User: What chemical problem does this site on the Lactobacillus bacteriocin immunity protein pose for a minibinder?

Reply: Its helices and loops mix greasy side chains with acids, bases and other polar groups. A binder has to cover the greasy parts without stranding the polar ones. Every effect on binding described here is computed, a judgement drawn from predicted structures and not from measurement.

User: These are the sequences.

Target: MDLSKEDIKQIANEVYRLQVKNDSSNGSIYCDEWVKLRKEISEWILTNLNRTKYSYSSVEMQIYGAIKFVTGCKGLRDMTNEQAKGARWIFEQMKTGFEKNRS

Starting binder: SQVDKLLKEIAKEYGISEDDIRKKYDKIEKYIEKKALELPKEYRDKKIIKYATVAAIENRIKFGGFNDDDDIYISDFELKMLLKLVKKKLN

Predicted starting complex, target first:
């Protein structure tokens, strides 16, 4: 028996729901604010991908790179909730710059 | 294969290159295969592992983190849920 694309989406959604629902004992190593922010970043990329020649992966890496550079975190796993607030500020600036510099 | 078809469909749906998807798939599949050796035998089925890998990719695109870090990391909780849910759907 084979799984459909719909089955894969249901599995991914349920895993995410369970991860968000469970407390720190569920094994997530990322702080809550980063988990929220990275989802927002992905949603924004997916919504705006048709407005750039860059691939999804390239855009995500560039945003993550800027975030790591500005916050100084060694890896995204080490990001604190306070650093994630700074990361959010950077992401908002990048969105503003994107809108201002594209016709 | 069905897995190959799914990867192409995911790439098309999200505008991600098939090459990026397949590179990520290979890394995640190897990670899950290694971790599955530490789990009950029922979760070591190759078909279960392949579909769990596809679901892990979908999760990282839809909910972010496709490029979180250079090294692949999947928490024990996420891994067990992926394997359990895939196994349930296949039955």
């Amino acid at each position: 028996m084979d799984l459909s694309k719909e089955d894969i989406k249901q599995i991914a959604n349920e895993v995410y729901r369970l991860q968000v629902k469970n407390d720190s004992s569920n094994g997530s190593i990322y702080c809550d604010e980063w988990v929220k922010l990275r989802k927002e970043i992905s949603e924004w990329i997916l919504t705006n991908l048709n407005r750039t020649k860059y691939s999804y992966s390239s855009v995500e890496m560039q945003i993550y790179g800027a975030i790591k550079f500005v916050t100084g975190c060694k890896g995204l796993r080490d990001m604190t909730n306070e650093q994630a607030k700074g990361a959010r500020w950077i992401f908002e600036q990048m969105k503003t710059g994107f809108e201002k510099n594209r016709s | 294969s069905q897995v190959d078809k799914l990867l192409k469909e995911i790439a098309k749906e999200y505008g991600i290159s098939e090459d990026d998807i397949r590179k990520k798939y290979d890394k995640i599949e190897k990670y899950i295969e290694k971790k599955a050796l530490e789990l009950p035998k029922e979760y070591r089925d190759k078909k279960i592992i392949k579909y769990a890998t596809v679901a892990a990719i979908e999760n990282r695109i839809k909910f972010g983190g496709f490029n979180d870090d250079d090294d692949i990391y999947i928490s024990d909780f996420e891994l067990k849920m992926l394997l359990k849910l895939v196994k349930k759907k296949l039955n």

The first trial is K47->V + G65->A. Binder K47 bonds to target M1 and D2, and the backbone of loop residue G65 hydrogen-bonds to target E60 and Y64. What happens?

Reply: Predicted affinity falls. V47 has no lasting contact, and A65 only grazes target R38 and E60. Either the lost salt bridge to D2 or the lost backbone bonds could be responsible.

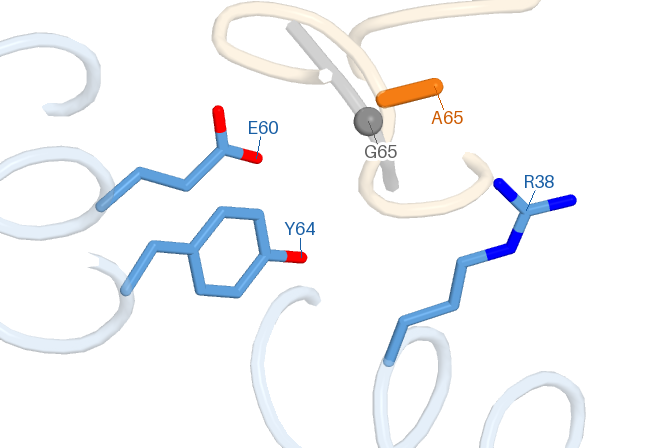
G65->A beside target R38, E60 and Y64, with the old residue gray, the new one orange and the target blue. Only one of the repeated predictions is pictured each time, with dashes for its possible hydrogen bonds; the discussion ignores those that don't recur across predictions.

User: Next is D68->S + S75->N. D68 touches target Y30 and L76, hydrogen-bonds to W34 and pairs with R38, while S75 hardly reaches the target.

Reply: This is expected to be a weaker binder. N75 meets target G27, but S68 only skims its neighbors. A short, neutral serine cannot replace the salt bridge, a likely cost, though the edits are not separated.

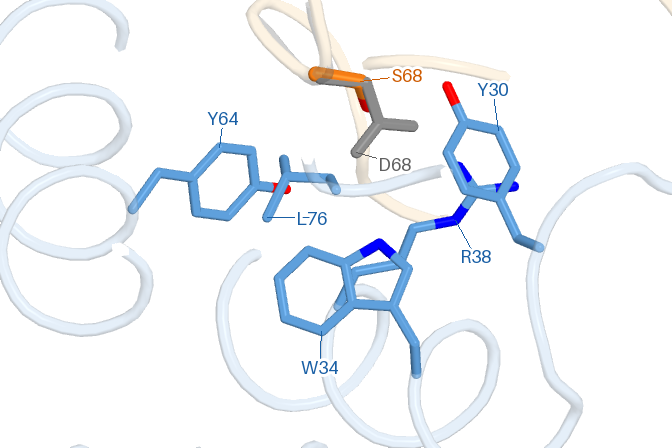
D68->S with target Y30, W34, R38, Y64 and L76.

User: What about F63->W + F66->R? F63 rests against target N13, Y16 and K39. F66 lies against target Y56 and S57, its backbone bonded to E60.

Reply: Predicted affinity is lower. W63 keeps Y16 but loses N13 and K39, and R66 hydrogen-bonds to target S42 and Y56. Binder I61, G65 and N67 each lose a hydrogen bond, so the new side chains may unsettle this stretch.

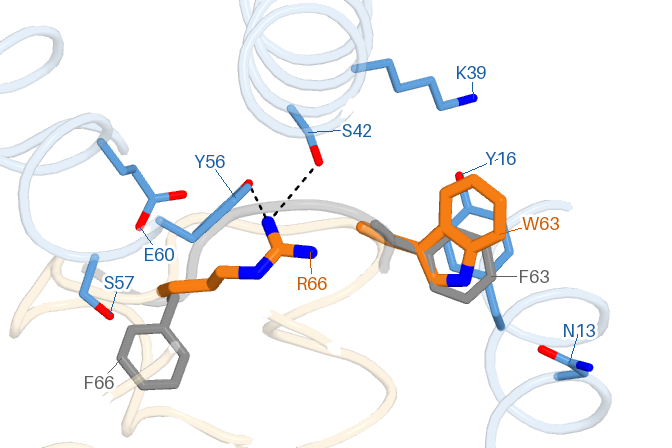
F63->W and F66->R with target N13, Y16, K39, S42, Y56, S57 and E60.

User: And Y14->F + F66->V? Y14 leans on target L46, and F66 again starts against target Y56 and S57.

Reply: The pair is predicted to be damaging. F14 barely reaches L46, V66 loses Y56, and binder I61 loses its backbone bonds to target S42 and Y56. Looser packing in this corner is a plausible cause, from either edit.

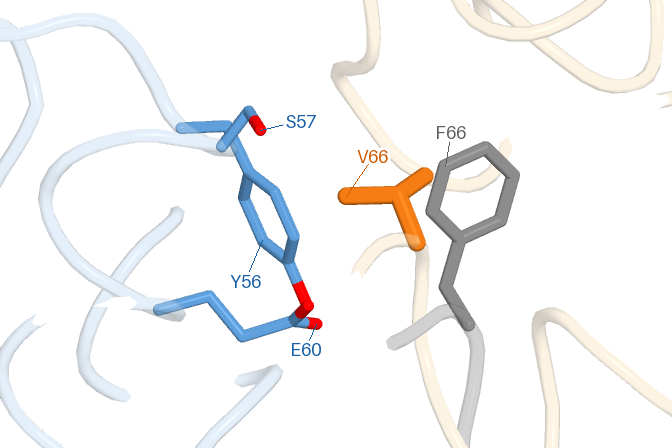
F66->V with target Y56, S57 and E60.

User: Then comes Q2->E + K62->P. Q2 touches target D2 and bonds to the L3 backbone, and K62 hydrogen-bonds to target N13.

Reply: Predicted affinity falls sharply. E2 puts a negative charge beside target D2, and P62 makes no stable contact. Proline also lacks the backbone NH that helps hold a helix together, so repulsion and distortion are both candidates.

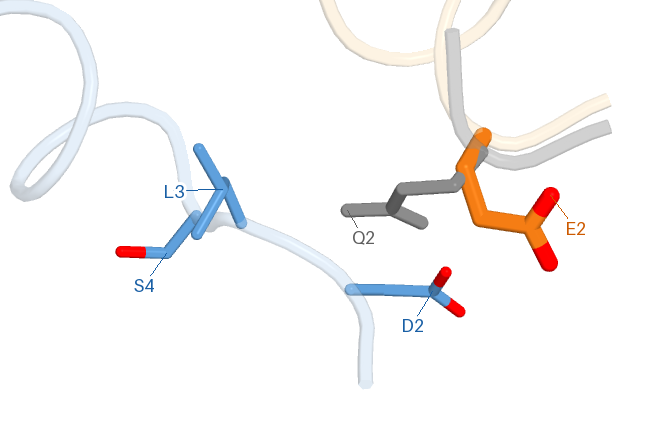
Q2->E with target D2, L3 and S4.

User: How does I16->L + L90->V fare? I16 touches target Y56, and L90 touches target L3.

Reply: The edits are predicted to be tolerated, without a gain, so the starting design remains the current lead. L16 keeps Y56 and adds target S57, while V90 keeps L3 and bonds to the M1 backbone. Both spots seem to accept a similar greasy residue.

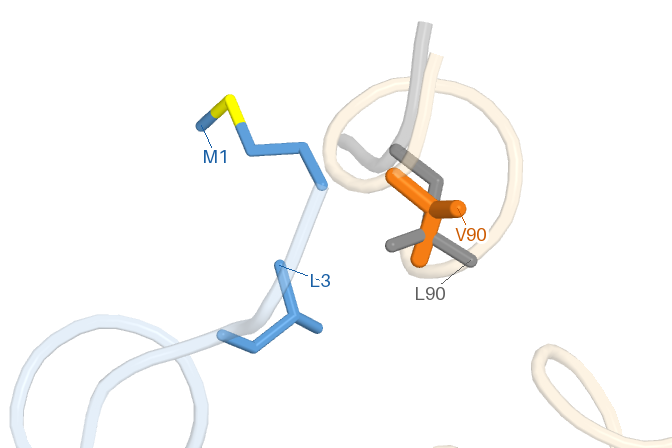
L90->V with target M1 and L3.

User: What of G65->K alone, at the glycine whose backbone bonds to target E60 and Y64?

Reply: Predicted affinity drops. K65 lies against target R38, positive beside positive, and binder D68 and D69 lose hydrogen bonds. Alanine also gave up the glycine's backbone bonds, which suggests that the loop needs glycine's flexibility or small size, with repulsion an extra burden here.

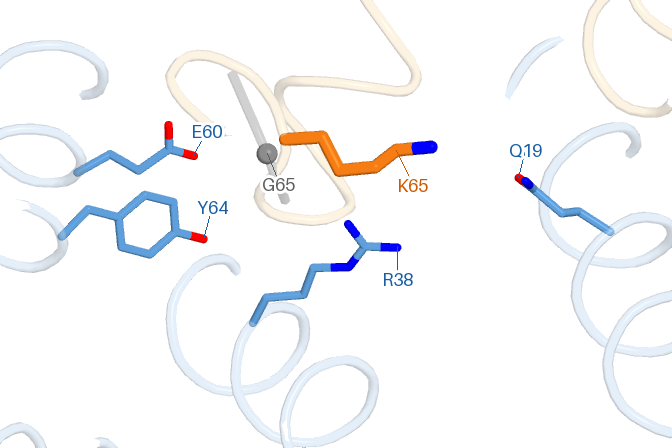
G65->K with target Q19, R38, E60 and Y64.

User: And F66->I, replacing the ring that meets target Y56 and S57?

Reply: A weaker binder is expected. I66 keeps S57 but loses Y56, so greasiness alone seems insufficient. With arginine, valine or isoleucine here, binder I61 loses its backbone bond to Y56, hinting that the phenyl ring helps keep that region aligned.

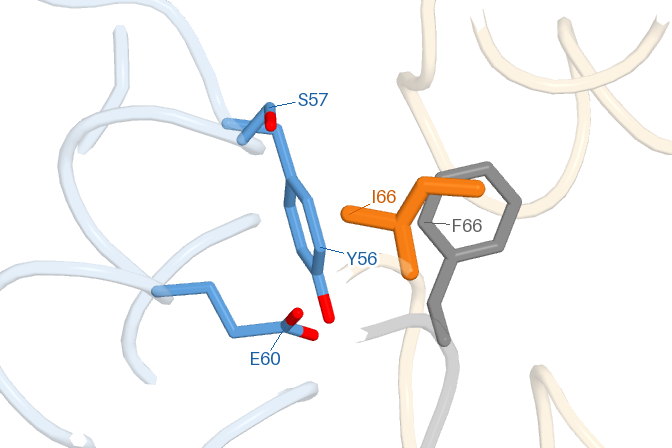
F66->I with target Y56, S57 and E60.

User: Now K89->R + L90->Y. K89 pairs with target D7, bonds to Q10 and touches L3 and I11. L90 touches target L3.

Reply: Predicted affinity is essentially unchanged, and the edits are not kept. R89 preserves the links to D7, Q10 and I11, as another long cation might. Y90 moves to target M1, while binder K47 loses its bonds to M1 and D2, so gains and losses may cancel.

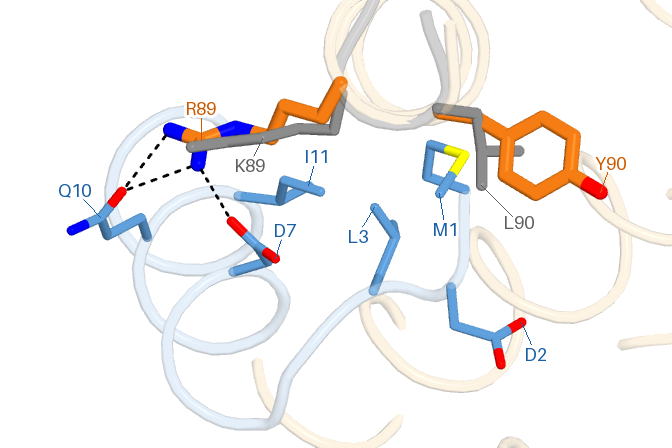
K89->R and L90->Y with target M1, D2, L3, D7, Q10 and I11.

User: Next is Y51->Q + F77->S. Y51 bonds to target D2 and the L3 backbone and touches I8. F77 lies against target L18, Q19 and N22.

Reply: Predicted affinity rises, and this becomes the current lead. Q51 keeps both hydrogen bonds, and S77 bonds to the backbone of target N26. Binder A55 and N59 gain contacts with target I8, A12 and V15. Shedding the rings may let the helices settle closer, but neither edit can be credited alone.

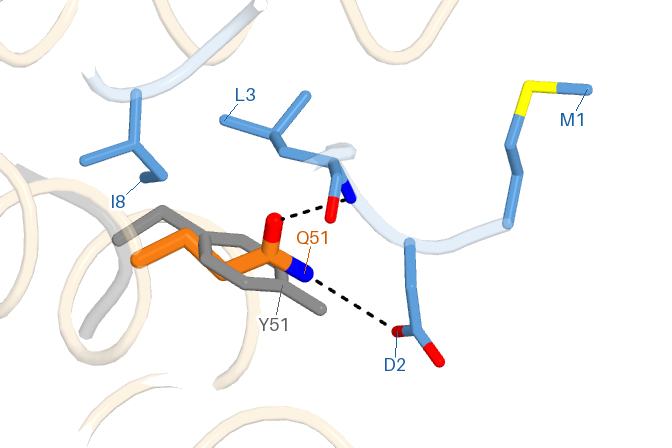
Y51->Q with target M1, D2, L3 and I8.

User: On that lead, what does N67->D do? N67 hydrogen-bonds to target S57 and E60 and touches M61.

Reply: Predicted affinity is much lower. D67 loses all those partners and touches target Y30 instead. Asparagine's amide can donate hydrogen bonds, whereas aspartate's side chain cannot and would probably be repelled by E60.

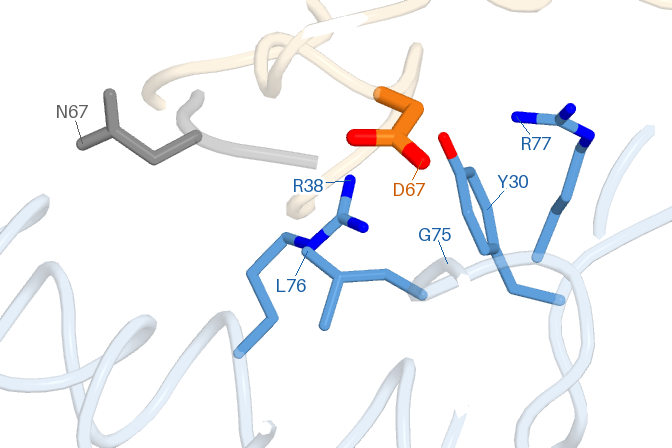
N67->D, with the old binder laid onto the new pose, near target Y30, R38, L76 and R77.

User: And I61->R? I61 rests against target L46, and its backbone bonds to target S42.

Reply: This is expected to be a far weaker binder. The pose shifts, R61 only brushes target E60, and the binder's first helix loses contacts with target K5 and I8. A long, charged side chain probably cannot occupy the greasy spot beside L46.

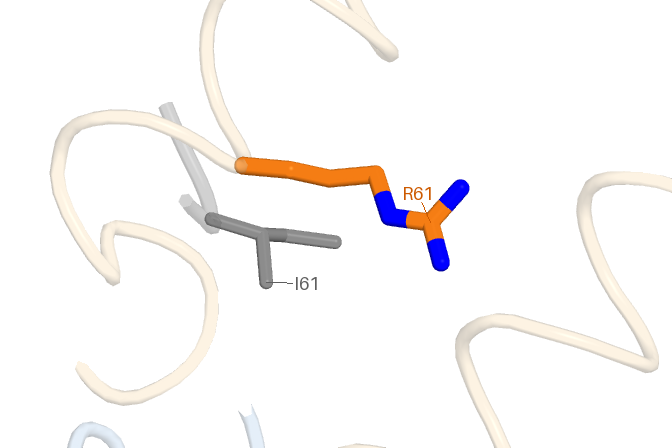
I61->R, with the old binder laid onto the new pose and no target residue close enough to draw.

User: What about N67->L, again at the residue bonded to target S57 and E60?

Reply: It is predicted to be severely damaging. L67 finds no lasting partner. Leucine and aspartate are both near asparagine in size, so what they lack is likely the amide's ability to both donate and accept hydrogen bonds.

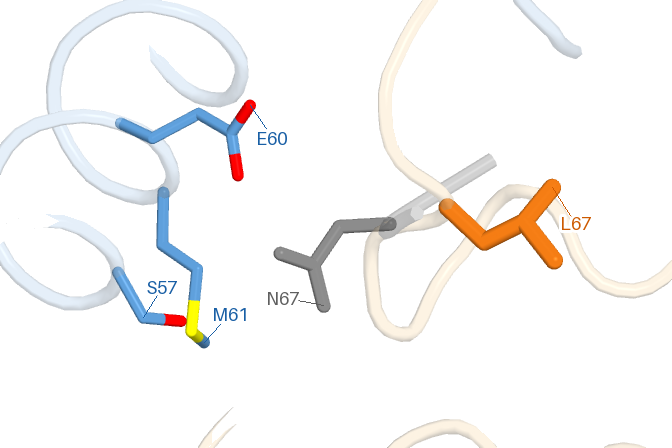
N67->L with target S57, E60 and M61.

User: Then K62->V, at the lysine that hydrogen-bonds to target N13?

Reply: The edit is predicted to be advantageous and joins the current lead. V62 only grazes target K39 and S42, while binder I10 gains contact with target K5 and D69 regains a bond to target Y30. These contacts don't clearly explain the gain, though removing a positive charge near K39 may help. The lost N13 bond therefore seems an unlikely explanation for the earlier proline result.

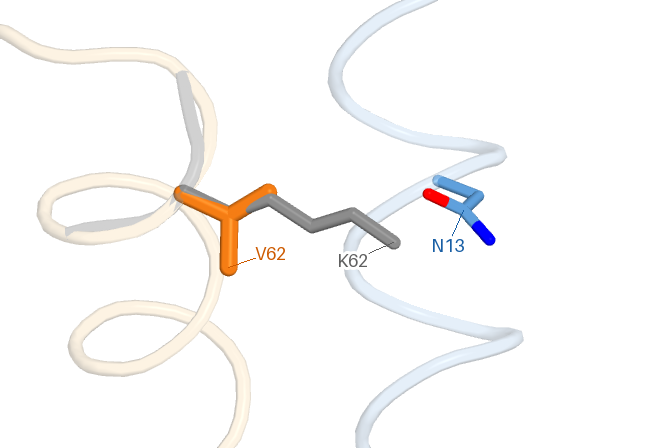
K62->V with target N13.

User: How about M81->Y? M81 lies against target E14 and L18.

Reply: Predicted affinity goes down. Y81 touches the same residues, but binder D68 loses its salt bridge to target R38, and D69 its bond to target Y30. The stiff ring may nudge the binder, although the local contacts show no cause.

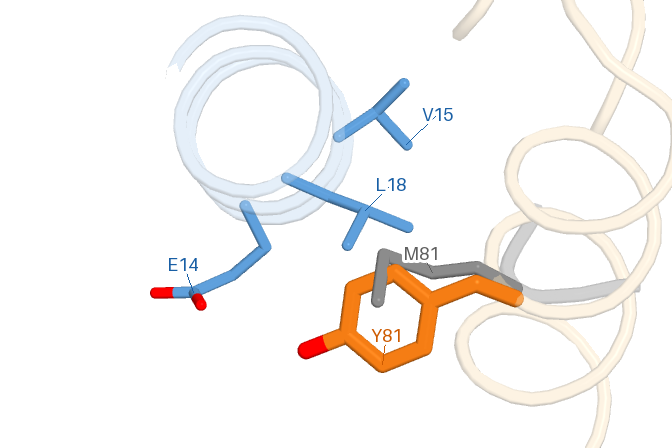
M81->Y with target E14, V15 and L18.

User: And S77->D? In the current lead, S77 bonds to the backbone of target S25 and touches N26.

Reply: Predicted affinity holds about level, so serine stays. D77 keeps the N26 contact without the hydrogen bond, suggesting that this bond matters little.

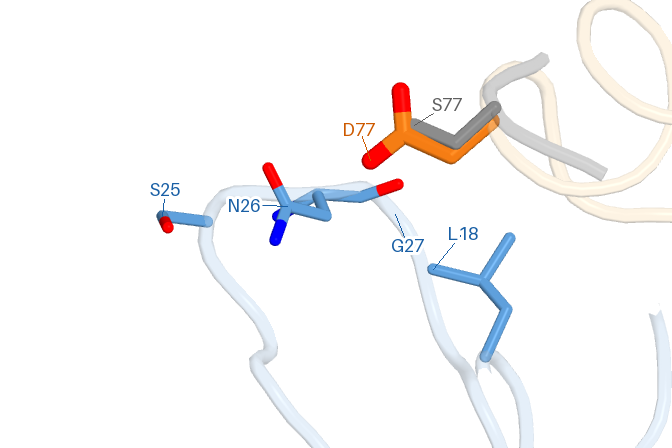
S77->D with target L18, S25, N26 and G27.

User: What does I10->V do? I10 touches target K5.

Reply: Predicted affinity falls steeply. V10 still touches K5, so its own contact explains little. Binder I61 loses target L46, and F66 loses target Y56 and S57. Perhaps the missing carbon alters packing within the binder that positions those residues.

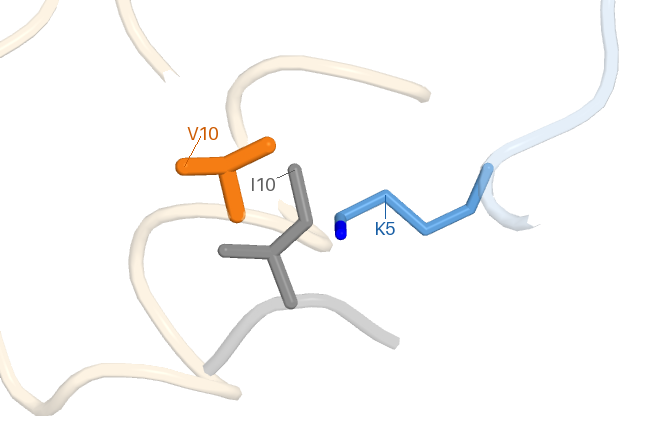
I10->V with target K5.

User: And Q51->E + D69->N? Q51 bonds to the backbone of target L3. D69 pairs with target R77 and bonds to Y30 and the L76 backbone.

Reply: A much weaker binder is expected. E51 loses its hydrogen bond and brings negative charge near target D2, while neutral N69 holds no stable contact. Both changes plausibly spoil the charge match, and their shares are unknown.

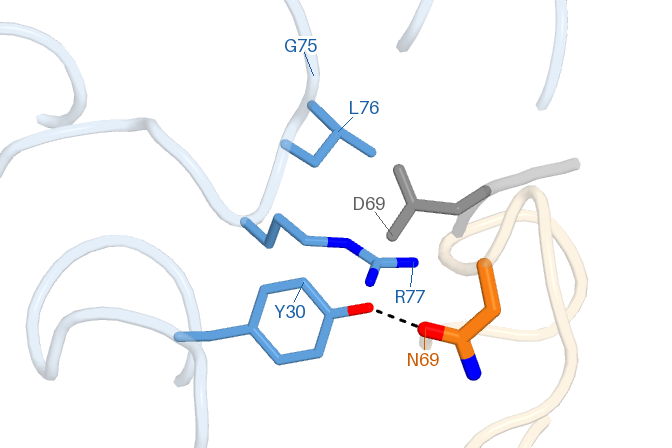
D69->N with target Y30, G75, L76 and R77.

User: Which design is best overall?

Reply: The one carrying Y51->Q + F77->S + K62->V. Its interface is confidently modelled, and its predicted affinity is higher than the starting design's.

Final binder: SQVDKLLKEIAKEYGISEDDIRKKYDKIEKYIEKKALELPKEYRDKKIIKQATVAAIENRIVFGGFNDDDDIYISDSELKMLLKLVKKKLN

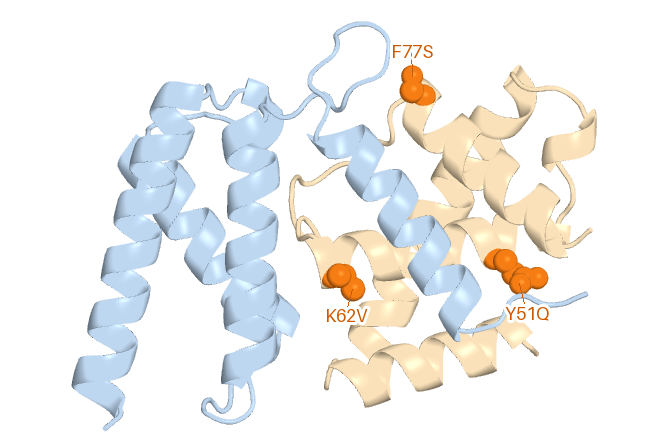
The whole final complex, with the target pale blue, the binder pale orange and the side chains that differ from the start as orange spheres.

User: What does this target want from a binder?

Reply: The predictions favor keeping the end of the binder's third helix and the following loop largely intact. That means greasy I61 against target L46, flexible G65 and the amide of N67 by target E60, and aromatic F66 against target Y56. Less directly, they support F63 by target Y16 and the acids D68 and D69 facing target R38 and R77.

Elsewhere they favor isoleucine at binder position 10, methionine over tyrosine at 81, valine over lysine at 62, and glutamine at 51 combined with a small polar residue at 77. Binder L6, V54, A55 and L85 cover target I8 and I11, though no trial edits them. Positions 16 and 90 appear to accept other hydrophobic residues, and 89 either lysine or arginine.

The predictions argue against acids near target D2 or E60, a base beside target R38, a charge at binder position 61, and probably proline at 62. They also warn that even a small trim can disturb contacts far from the edit.